# Editing a minibinder against the acetyltransferase EpsM

How does a small protein grip a surface where charged side chains sit beside hydrophobic ones and exposed backbone? Burying the greasy parts pays, but burying a polar group costs energy unless it finds a partner. A site on the acetyltransferase EpsM from Occultella poses this problem for a 70-residue minibinder. Every structure and outcome here comes from computer prediction, with nothing measured at the bench.

Target sequence: MPDGTVVFGASGFGREAIDVILDIRAADPMALPPLLGVMDDRPTRQSLEKLAAIGVRYLGPIARWSEYQGTAHYVVGIGDPRIRYDVVSRTDPASESAATIVHPSATVGHATRLGRGVIVCAGVQISNNVTLGDHVHMNPNSTVGHDARVLDFVSINPGAVISGDCLISDRVLIGANATVLQGLAVGAEAIVGAAACVVRDVAAGRTVKGVPAA

Starting binder: MEYNGYAVEILIYRTLDGLDPLALVFFYDPDEYDPDDDDEDQYPFYIAQFVLNDDGEWELEYKDEGLELD

The predicted pose of the binder on its target:
Amino acid sequence: MPDGTVVFGASGFGREAIDVILDIRAADPMALPPLLGVMDDRPTRQSLEKLAAIGVRYLGPIARWSEYQGTAHYVVGIGDPRIRYDVVSRTDPASESAATIVHPSATVGHATRLGRGVIVCAGVQISNNVTLGDHVHMNPNSTVGHDARVLDFVSINPGAVISGDCLISDRVLIGANATVLQGLAVGAEAIVGAAACVVRDVAAGRTVKGVPAA
Amino acid sequence: MEYNGYAVEILIYRTLDGLDPLALVFFYDPDEYDPDDDDEDQYPFYIAQFVLNDDGEWELEYKDEGLELD
């Protein structure tokens, strides 16, 4: 077991990831190695203030990960799929040291598989026979229905619903409270706007919004 | 406050229960630092971080590469 946990990203979702880590350890200190701190290439003063107020240390830019490799694991607390992809590609392209963290209040159905580097926040419900790829983010209160396949680096934002049998391809961003109806495919790098309702397949690279999403 | 040509801001935190106090020291390019603008995120040029030890002395825990401290 690694000796510590490092979070990449000091901003909003990095602090969400820290909450997940802290809640896991509060429930069982042996479930996850202690949080060592956060790395960020260009943190704001405000972000570091919020972290310092709860005792979370700044560890420097992400390049310093090389000093921790072999003794720690990490999660990437950066919500933007493209930025997260770029960070992993430069830092740990095989994702060998990436941890998967699951909030104690989340549910994960039978026969579901989670990749490396997955972050599952509080209140998330993941049904049976789901596959989540590497570095998927399930934000608070989001859901994934039965048999869905969510590929690598997807961000599913707070309260979003992926219905059963969906395919959500690499680096897609699903906006807060958006819904993707059953059996649909959302192509790589597409963006689904907040509160949108996707009623037909979305082509790769497209941004869709509204009800029905277009 | 200034140090070696940088505008400097020091923030000290006493965290709850069993945590050592933490000091963050932010160094800004004086041309980019606006002390009157609380509404926007501010990006320090250098960061240093100190922890208060058991002897009551601040110990350097982290500093950005290139920052020189006395």
């Amino acid at each position: 077991m690694p000796d510590g946990t490092v979070v990449f990203g000091a901003s909003g979702f990095g602090r969400e990831a820290i909450d997940v880590i802290l809640d896991i350890r509060a429930a069982d200190p042996m479930a996850l190695p202690p949080l060592l701190g956060v790395m960020d290439d260009r943190p704001t003063r405000q972000s570091l203030e919020k972290l310092a107020a709860i005792g979370v240390r700044y560890l420097g830019p992400i390049a310093r990960w090389s000093e921790y490799q072999g003794t720690a694991h990490y999660v990437v607390g950066i919500g933007d799929p493209r930025i997260r992809y770029d960070v992993v590609s430069r830092t740990d392209p095989a994702s060998e040291s990436a941890a998967t963290i699951v909030h104690p209040s989340a549910t994960v159905g039978h026969a579901t598989r989670l990749g490396r580097g997955v972050i599952v926040c509080a209140g998330v419900q993941i049904s049976n026979n789901v596959t989540l790829g590497d570095h998927v983010h399930m934000n608070p209160n989001s859901t994934v229905g039965h048999d869905a396949r969510v590929l690598d680096f997807v961000s599913i934002n707070p309260g979003a619903v992926i219905s059963g049998d969906c395919l959500i391809s690499d680096r897609v961003l699903i906006g807060a409270n958006a819904t993707v109806l059953q059996g649909l495919a959302v192509g790589a790098e597409a963006i689904v706007g907040a509160a949108a309702c996707v009623v037909r397949d979305v082509a790769a690279g497209r941004t869709v919004k509204g009800v029905p999403a277009a | 406050m200034e140090y070696n040509g940088y505008a400097v801001e020091i923030l000290i935190y006493r965290t709850l229960d069993g945590l050592d106090p933490l000091a963050l020291v932010f160094f800004y390019d004086p041309d980019e630092y606006d002390p009157d603008d609380d509404d926007e995120d501010q990006y320090p040029f250098y960061i240093a971080q100190f922890v208060l030890n058991d002897d009551g002395e601040w110990e350097l825990e982290y500093k950005d590469e290139g920052l020189e401290l006395d």

Each variant is compared with the parent, the best design so far, which initially is the starting binder. Edited residues always belong to the binder, and the residues they touch belong to the target.

## Y13F, Y43F and D64F

Tyr13 rests on the target's Glu49, Ala52 and Ala53, Tyr43 on Arg42 and Thr44, and Asp64 grazes Tyr58. Given these edits, the binder is predicted to bind far worse. No reliable pose emerges, so the lost hydroxyls cannot be separated from the lost charge.

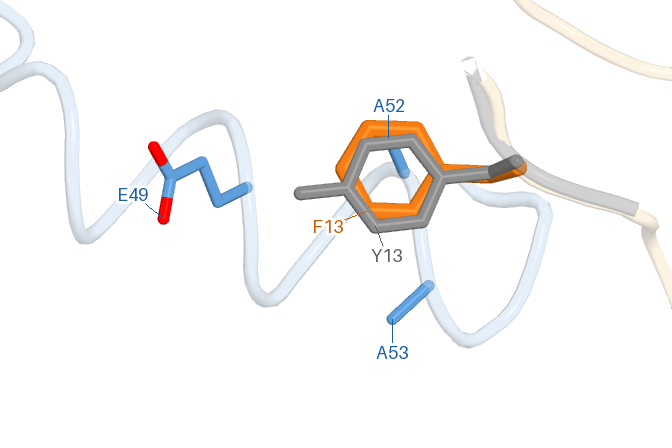
Y13F beside Glu49, Ala52 and Ala53, with the old side chain gray, the new orange and target residues blue. Throughout, dashed lines are the polar contacts of just the one model drawn; the text goes by what most predictions agree on, which may be fewer bonds.

## Y13D, L19S and P44Q

Tyr13 covers the target's helix around Ala52, Leu19 brushes Ile54 and Gly55, and Pro44 contacts Thr44. These edits leave predicted binding about the same. Asp13 still reaches both alanines, Ser19 loses contact and Gln44 skims Arg42. This pose apparently needs no ring at position 13.

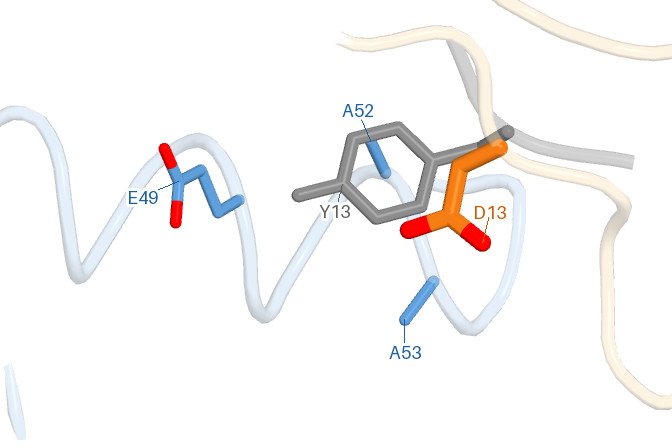
Y13D near the target's Glu49, Ala52 and Ala53.

## E9Q and I47D

Glu9 forms a salt bridge with the target's Arg45, while Ile47 sits against Pro43, Leu48 and Tyr58. Make these edits and predicted binding falls sharply. The binder finds no convincing placement. Removing a charge pair and pushing a carboxylate against hydrophobic residues could each be costly.

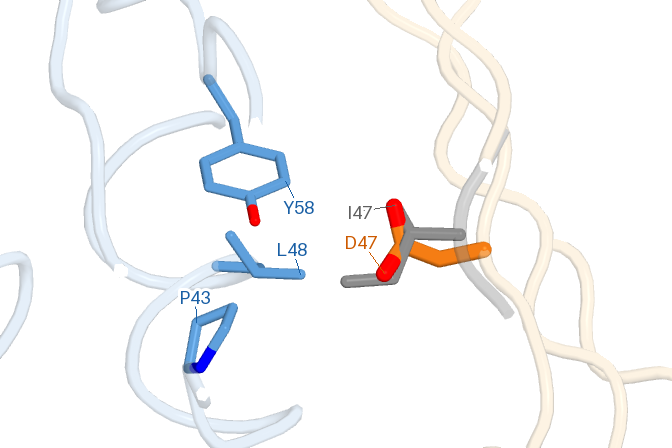
I47D with the target's Pro43, Leu48 and Tyr58.

## E61F and D64W

Glu61 pairs with the target's Arg57, and Asp64 lies at the edge of Tyr58. The prediction is a worse binder. Phe61 leans on Arg57 and Leu59, while Trp64 adds little contact. The extra packing probably fails to repay the lost salt bridge.

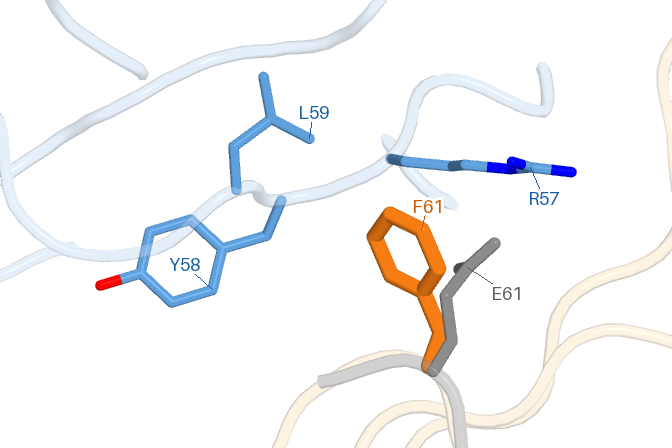
E61F beside the target's Arg57, Tyr58 and Leu59.

## D41S, E61Q and Y62W

Asp41 touches the target's Thr44, Glu61 bridges to Arg57, and Tyr62 lies across Tyr58, Leu59, Gly60 and Arg64. With these edits, the binder is expected to bind worse. The pose shifts, and although Trp62 keeps the same partners, Ser41 and Gln61 disengage. Losing either acid may contribute.

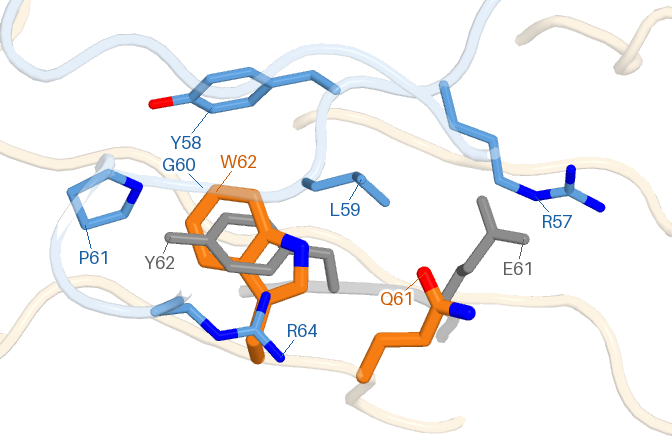
Y62W and E61Q along the target's Arg57 to Pro61 and Arg64.

## E9D, L11S and L19R

Glu9 pairs with the target's Arg45 but sits near the like-charged Glu49. Leu11 contacts both, and Leu19 skims Ile54 and Gly55. The edits make essentially no difference to modelled binding. Asp9 keeps the bridge without crowding Glu49, Ser11 hydrogen-bonds to Glu49, and Arg19 only grazes Ile54. Polar gains may offset lost packing.

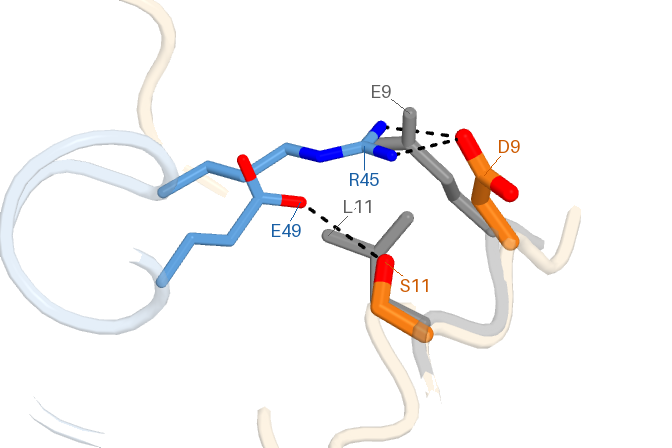
L11S and E9D facing the target's Arg45 and Glu49.

## Y62S and D64F

Tyr62 covers the target's loop from Tyr58 to Gly60, plus Arg64, while Asp64 hardly reaches Tyr58. Make both edits and computed binding drops steeply, leaving no dependable pose. Serine cannot cover a ring's area, but D64F also appeared in an earlier large loss, so either could be responsible.

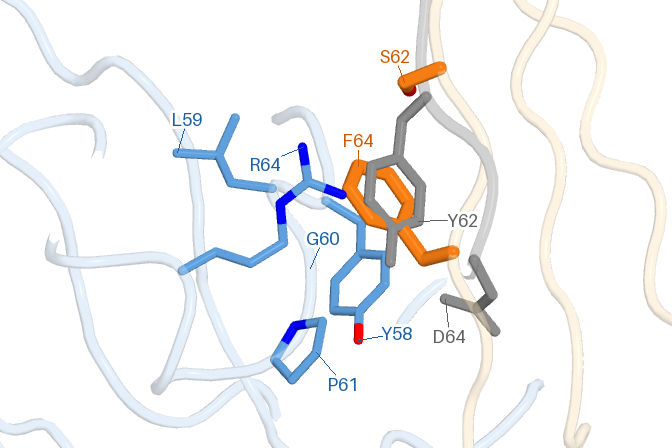
D64F and Y62S near the target's Tyr58 to Pro61 and Arg64.

## E9A, Y13W and Q49E

Glu9 holds the target's Arg45, Tyr13 lies over Ala52, and Gln49 contacts Arg57 and hydrogen-bonds to Tyr58's backbone. The prediction is a much worse binder, with no trustworthy pose. Alanine cannot form a salt bridge, tryptophan needs more room, and glutamate lacks glutamine's hydrogen-bond donor. Any of these might matter.

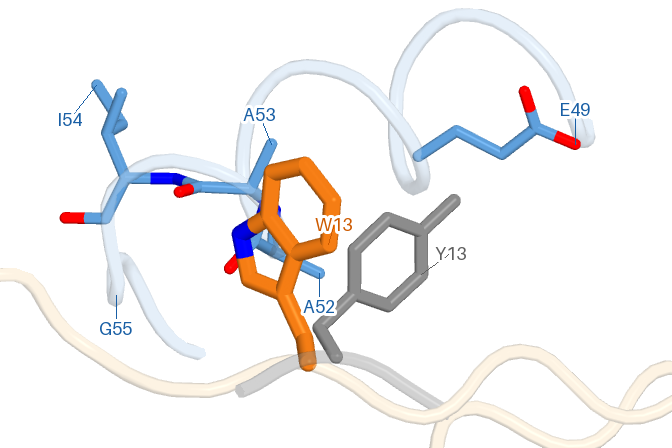
Y13W, laid onto the parent's pose, near the target's Glu49 and Ala52 to Gly55.

## D20Y and L24Y

Asp20 just reaches the target's Arg57, and Leu24 sits on Leu48 and Ala52. So edited, the binder is predicted to bind worse. Tyr20 makes no lasting contact, while Tyr24 adds hydrogen bonds to the backbone of Val56 and Tyr58. Neighboring binder residues lose helix contacts, suggesting that the larger ring displaces them.

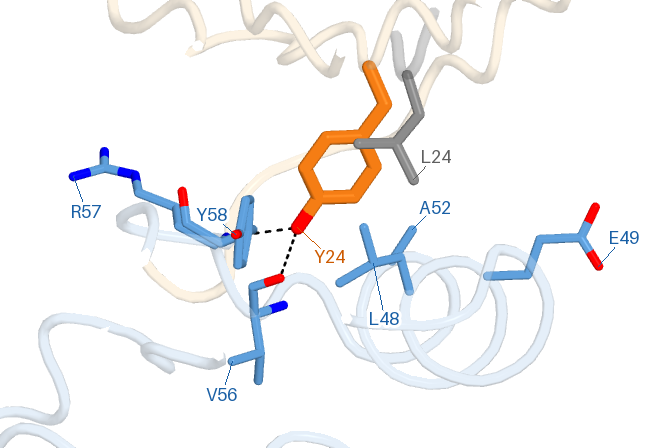
L24Y among the target's Leu48, Glu49, Ala52 and Val56 to Tyr58.

## L11I and E61K

Leu11 lies against the target's Arg45 and Glu49, and Glu61 pairs with Arg57. These edits weaken predicted binding. Ile11 retains only Glu49, and Lys61 loses contact. Reversing the charge beside an arginine is the likelier cause.

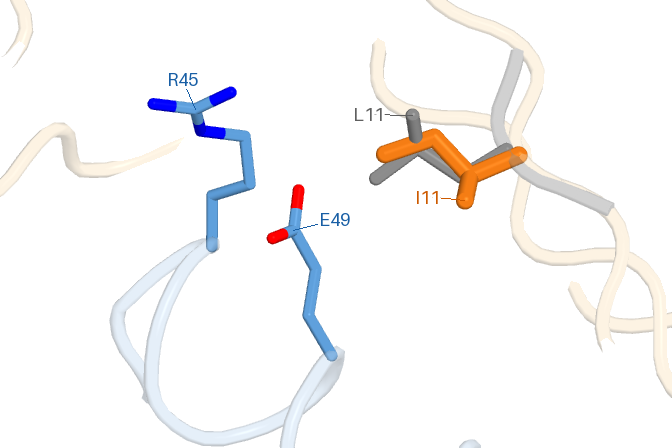
L11I beside the target's Arg45 and Glu49.

## L11V, L19R and D41N

Leu11 spans the target's Arg45 and Glu49, Leu19 brushes Ile54 and Gly55, and Asp41 meets Thr44. Make these edits and expected binding goes down. Val11 and Asn41 scarcely reach their partners. Arg19 hydrogen-bonds to Gly55's backbone but approaches the positive Arg57. Since L19R was tolerated before, the thinner contacts may matter more.

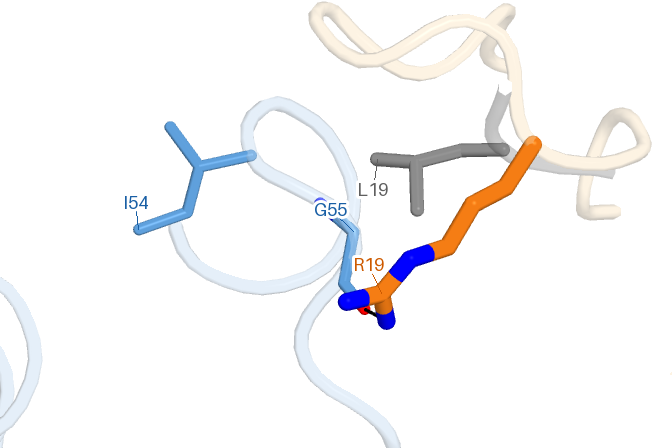
L19R near the target's Ile54 and Gly55.

## F26I and I47Y

Phe26 rests on the target's Arg45 and Leu48, and Ile47 on Pro43, Leu48 and Tyr58. The result is a worse predicted binder. The pose shifts, Ile26 keeps only Leu48, and Tyr47 contacts Tyr58 and Gly60, hydrogen-bonding to the latter's backbone. Tyrosine may be too long for isoleucine's niche.

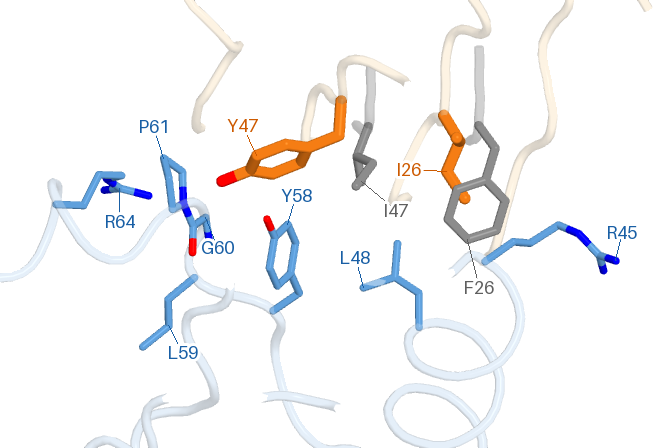
I47Y and F26I with the target's Arg45, Leu48, Tyr58 and neighbors.

## E9D, L11I and P21L

Glu9 and Leu11 both face the target's Arg45 and Glu49, while Pro21 has no stable contact. Given these edits, the binder is predicted to bind better, and this variant becomes the parent. Asp9 keeps its bridge while clearing Glu49, Ile11 contacts Glu49, and Leu21 stays off the target. The binder's Tyr13 and Tyr28 gain hydrogen bonds to Glu49 and Arg45, respectively. Reduced repulsion may help, but E9D and L11I each appeared before without a gain, so credit remains shared.

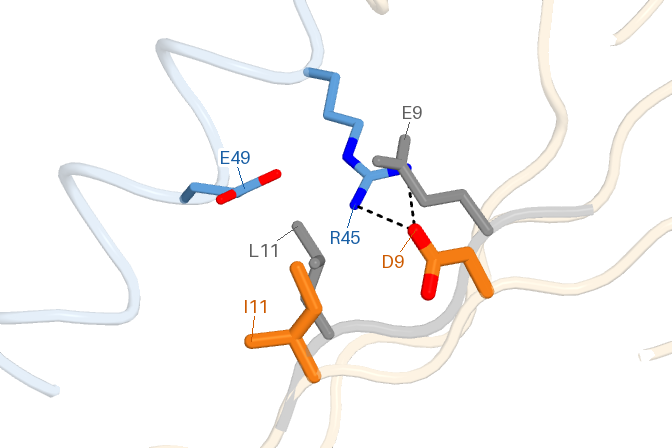
E9D and L11I opposite the target's Arg45 and Glu49.

## Y43L and E65D

In this parent, neither Tyr43 nor Glu65 touches the target consistently. The edits improve predicted binding, and both carry forward. Leu43 settles on Thr44, while Asp65 remains uninvolved. The pose shifts: the binder's Tyr13 reaches Arg57 and Tyr58's backbone, and its Leu16 forms a backbone hydrogen bond with Gly55. This reseating may explain the gain.

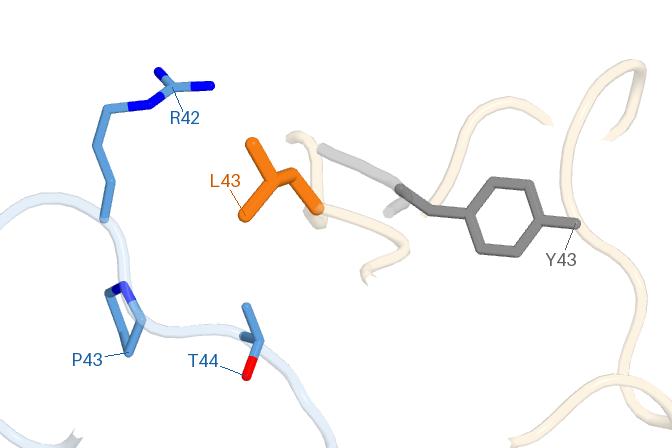
Y43L near the target's Arg42, Pro43 and Thr44, with the old binder laid onto the new pose.

## F26Q and F45K

Phe26 lies on the target's Arg45 and Leu48, while Phe45 makes no persistent contact. Make these edits and modelled binding goes up, giving a new parent. Gln26 keeps Leu48, and Lys45 stays clear of the target. The binder's Asp41 gains hydrogen bonds to Thr44 and Gln46's backbone, which may outweigh Asp9 now nearing Glu49.

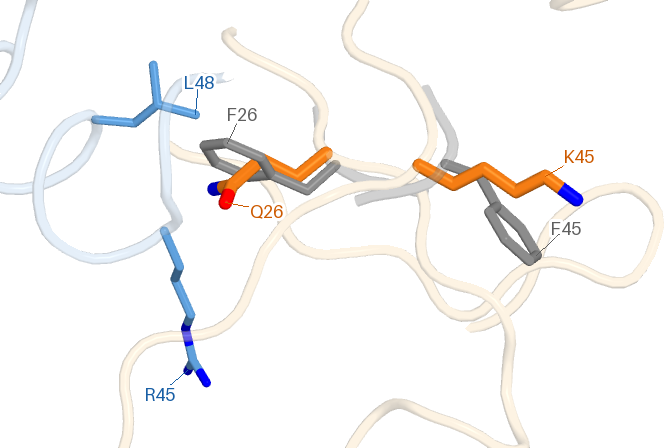
F26Q and F45K, shown with the target's Arg45 and Leu48.

## L16F and E61H

Leu16 touches the target's Leu22 and bonds to Gly55 through its backbone, while Glu61 bridges to Arg57. The prediction is a far worse binder. Phe16 preserves both contacts, but His61 merely grazes Arg57, which the binder's Tyr13 and Asp20 also stop covering. Losing the acid again looks costly.

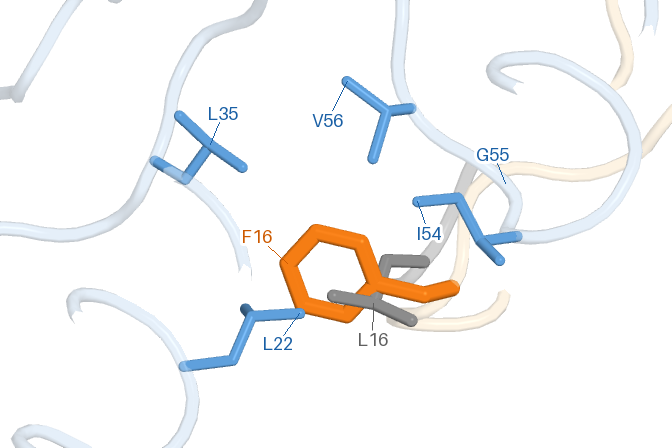
L16F among the target's Leu22, Leu35 and Ile54 to Val56.

## L43Y and Q49Y

Leu43 now contacts the target's Arg42 and Thr44, and Gln49 hydrogen-bonds to Tyr58's backbone. With these edits, the binder is expected to bind worse. Tyr43 keeps both partners, but Tyr49 only skims Arg57 to Leu59. The backbone bonds to Tyr58 from binder positions 49 and 13 both vanish, a plausible cause.

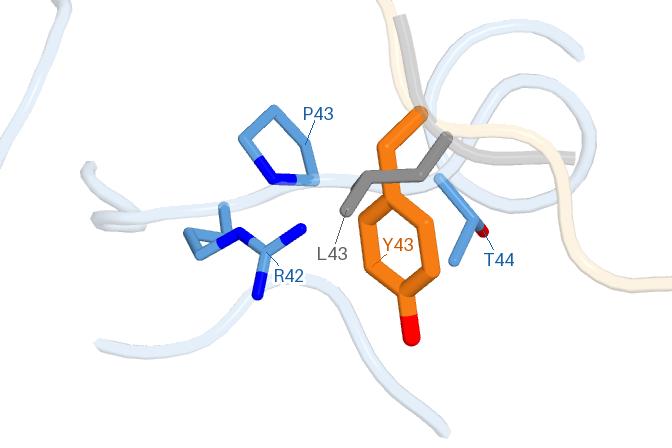
L43Y beside the target's Arg42, Pro43 and Thr44.

## Y13Q and P44K

Tyr13 now spans the target's Ala52, Gly55 and Arg57 and bonds to Tyr58's backbone, while Pro44 touches Thr44. These edits greatly weaken predicted binding. Gln13 retreats to Ala52 and Ala53, bonding to the latter's backbone. Lys44 disengages, and the binder's Asp41 loses hydrogen bonds. Tyrosine's reach may matter more in this pose than when Y13D was tolerated, though losing proline could also loosen the loop.

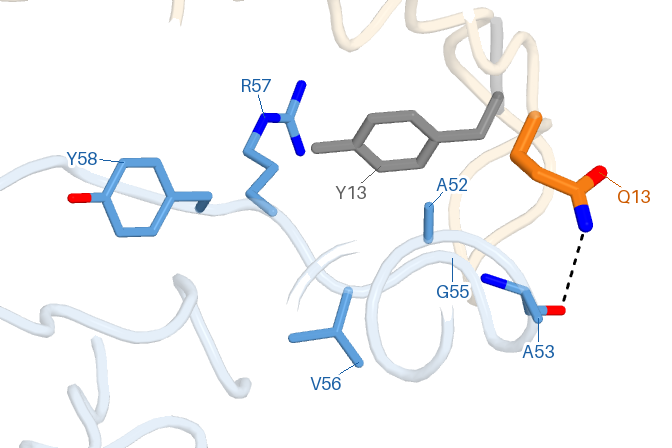
Y13Q near the target's Ala52, Ala53 and Gly55 to Tyr58.

## What EpsM wants from a binder

The best design carries E9D, L11I, P21L, F26Q, Y43L, F45K and E65D. It has a confidently modelled interface and is predicted to bind far better than the start.

Final binder: MEYNGYAVDIIIYRTLDGLDLLALVQFYDPDEYDPDDDDEDQLPKYIAQFVLNDDGEWELEYKDDGLELD

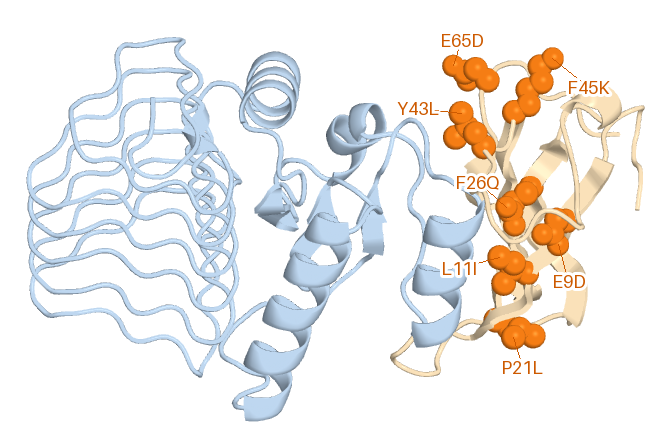
The final complex, with the target pale blue, the binder pale orange and changed side chains as orange spheres.

Because edits came in groups, individual preferences remain inferences. The predictions favor acids facing the target's arginines: binder Asp9 for Arg45, and Asp20 and Glu61 for Arg57. They favor aliphatic side chains at binder positions 24 and 47 against Leu48, at 11 against Glu49 and at 43 beside Thr44, with Tyr62 covering the target's loop around Gly60.

The target's exposed backbone calls for hydrogen-bond partners. Binder Tyr13 and Gln49 serve Tyr58, Asp41 serves Arg45 and Gln46, and the backbones of Leu16 and Gln42 meet Gly55 and Arg45, respectively.

The predictions argue against removing the acid at binder position 9 or 61, putting charge or a large ring at 47, replacing Gln49, and adding aromatics at 64. Extra bulk rarely appears to repay a lost polar partner here.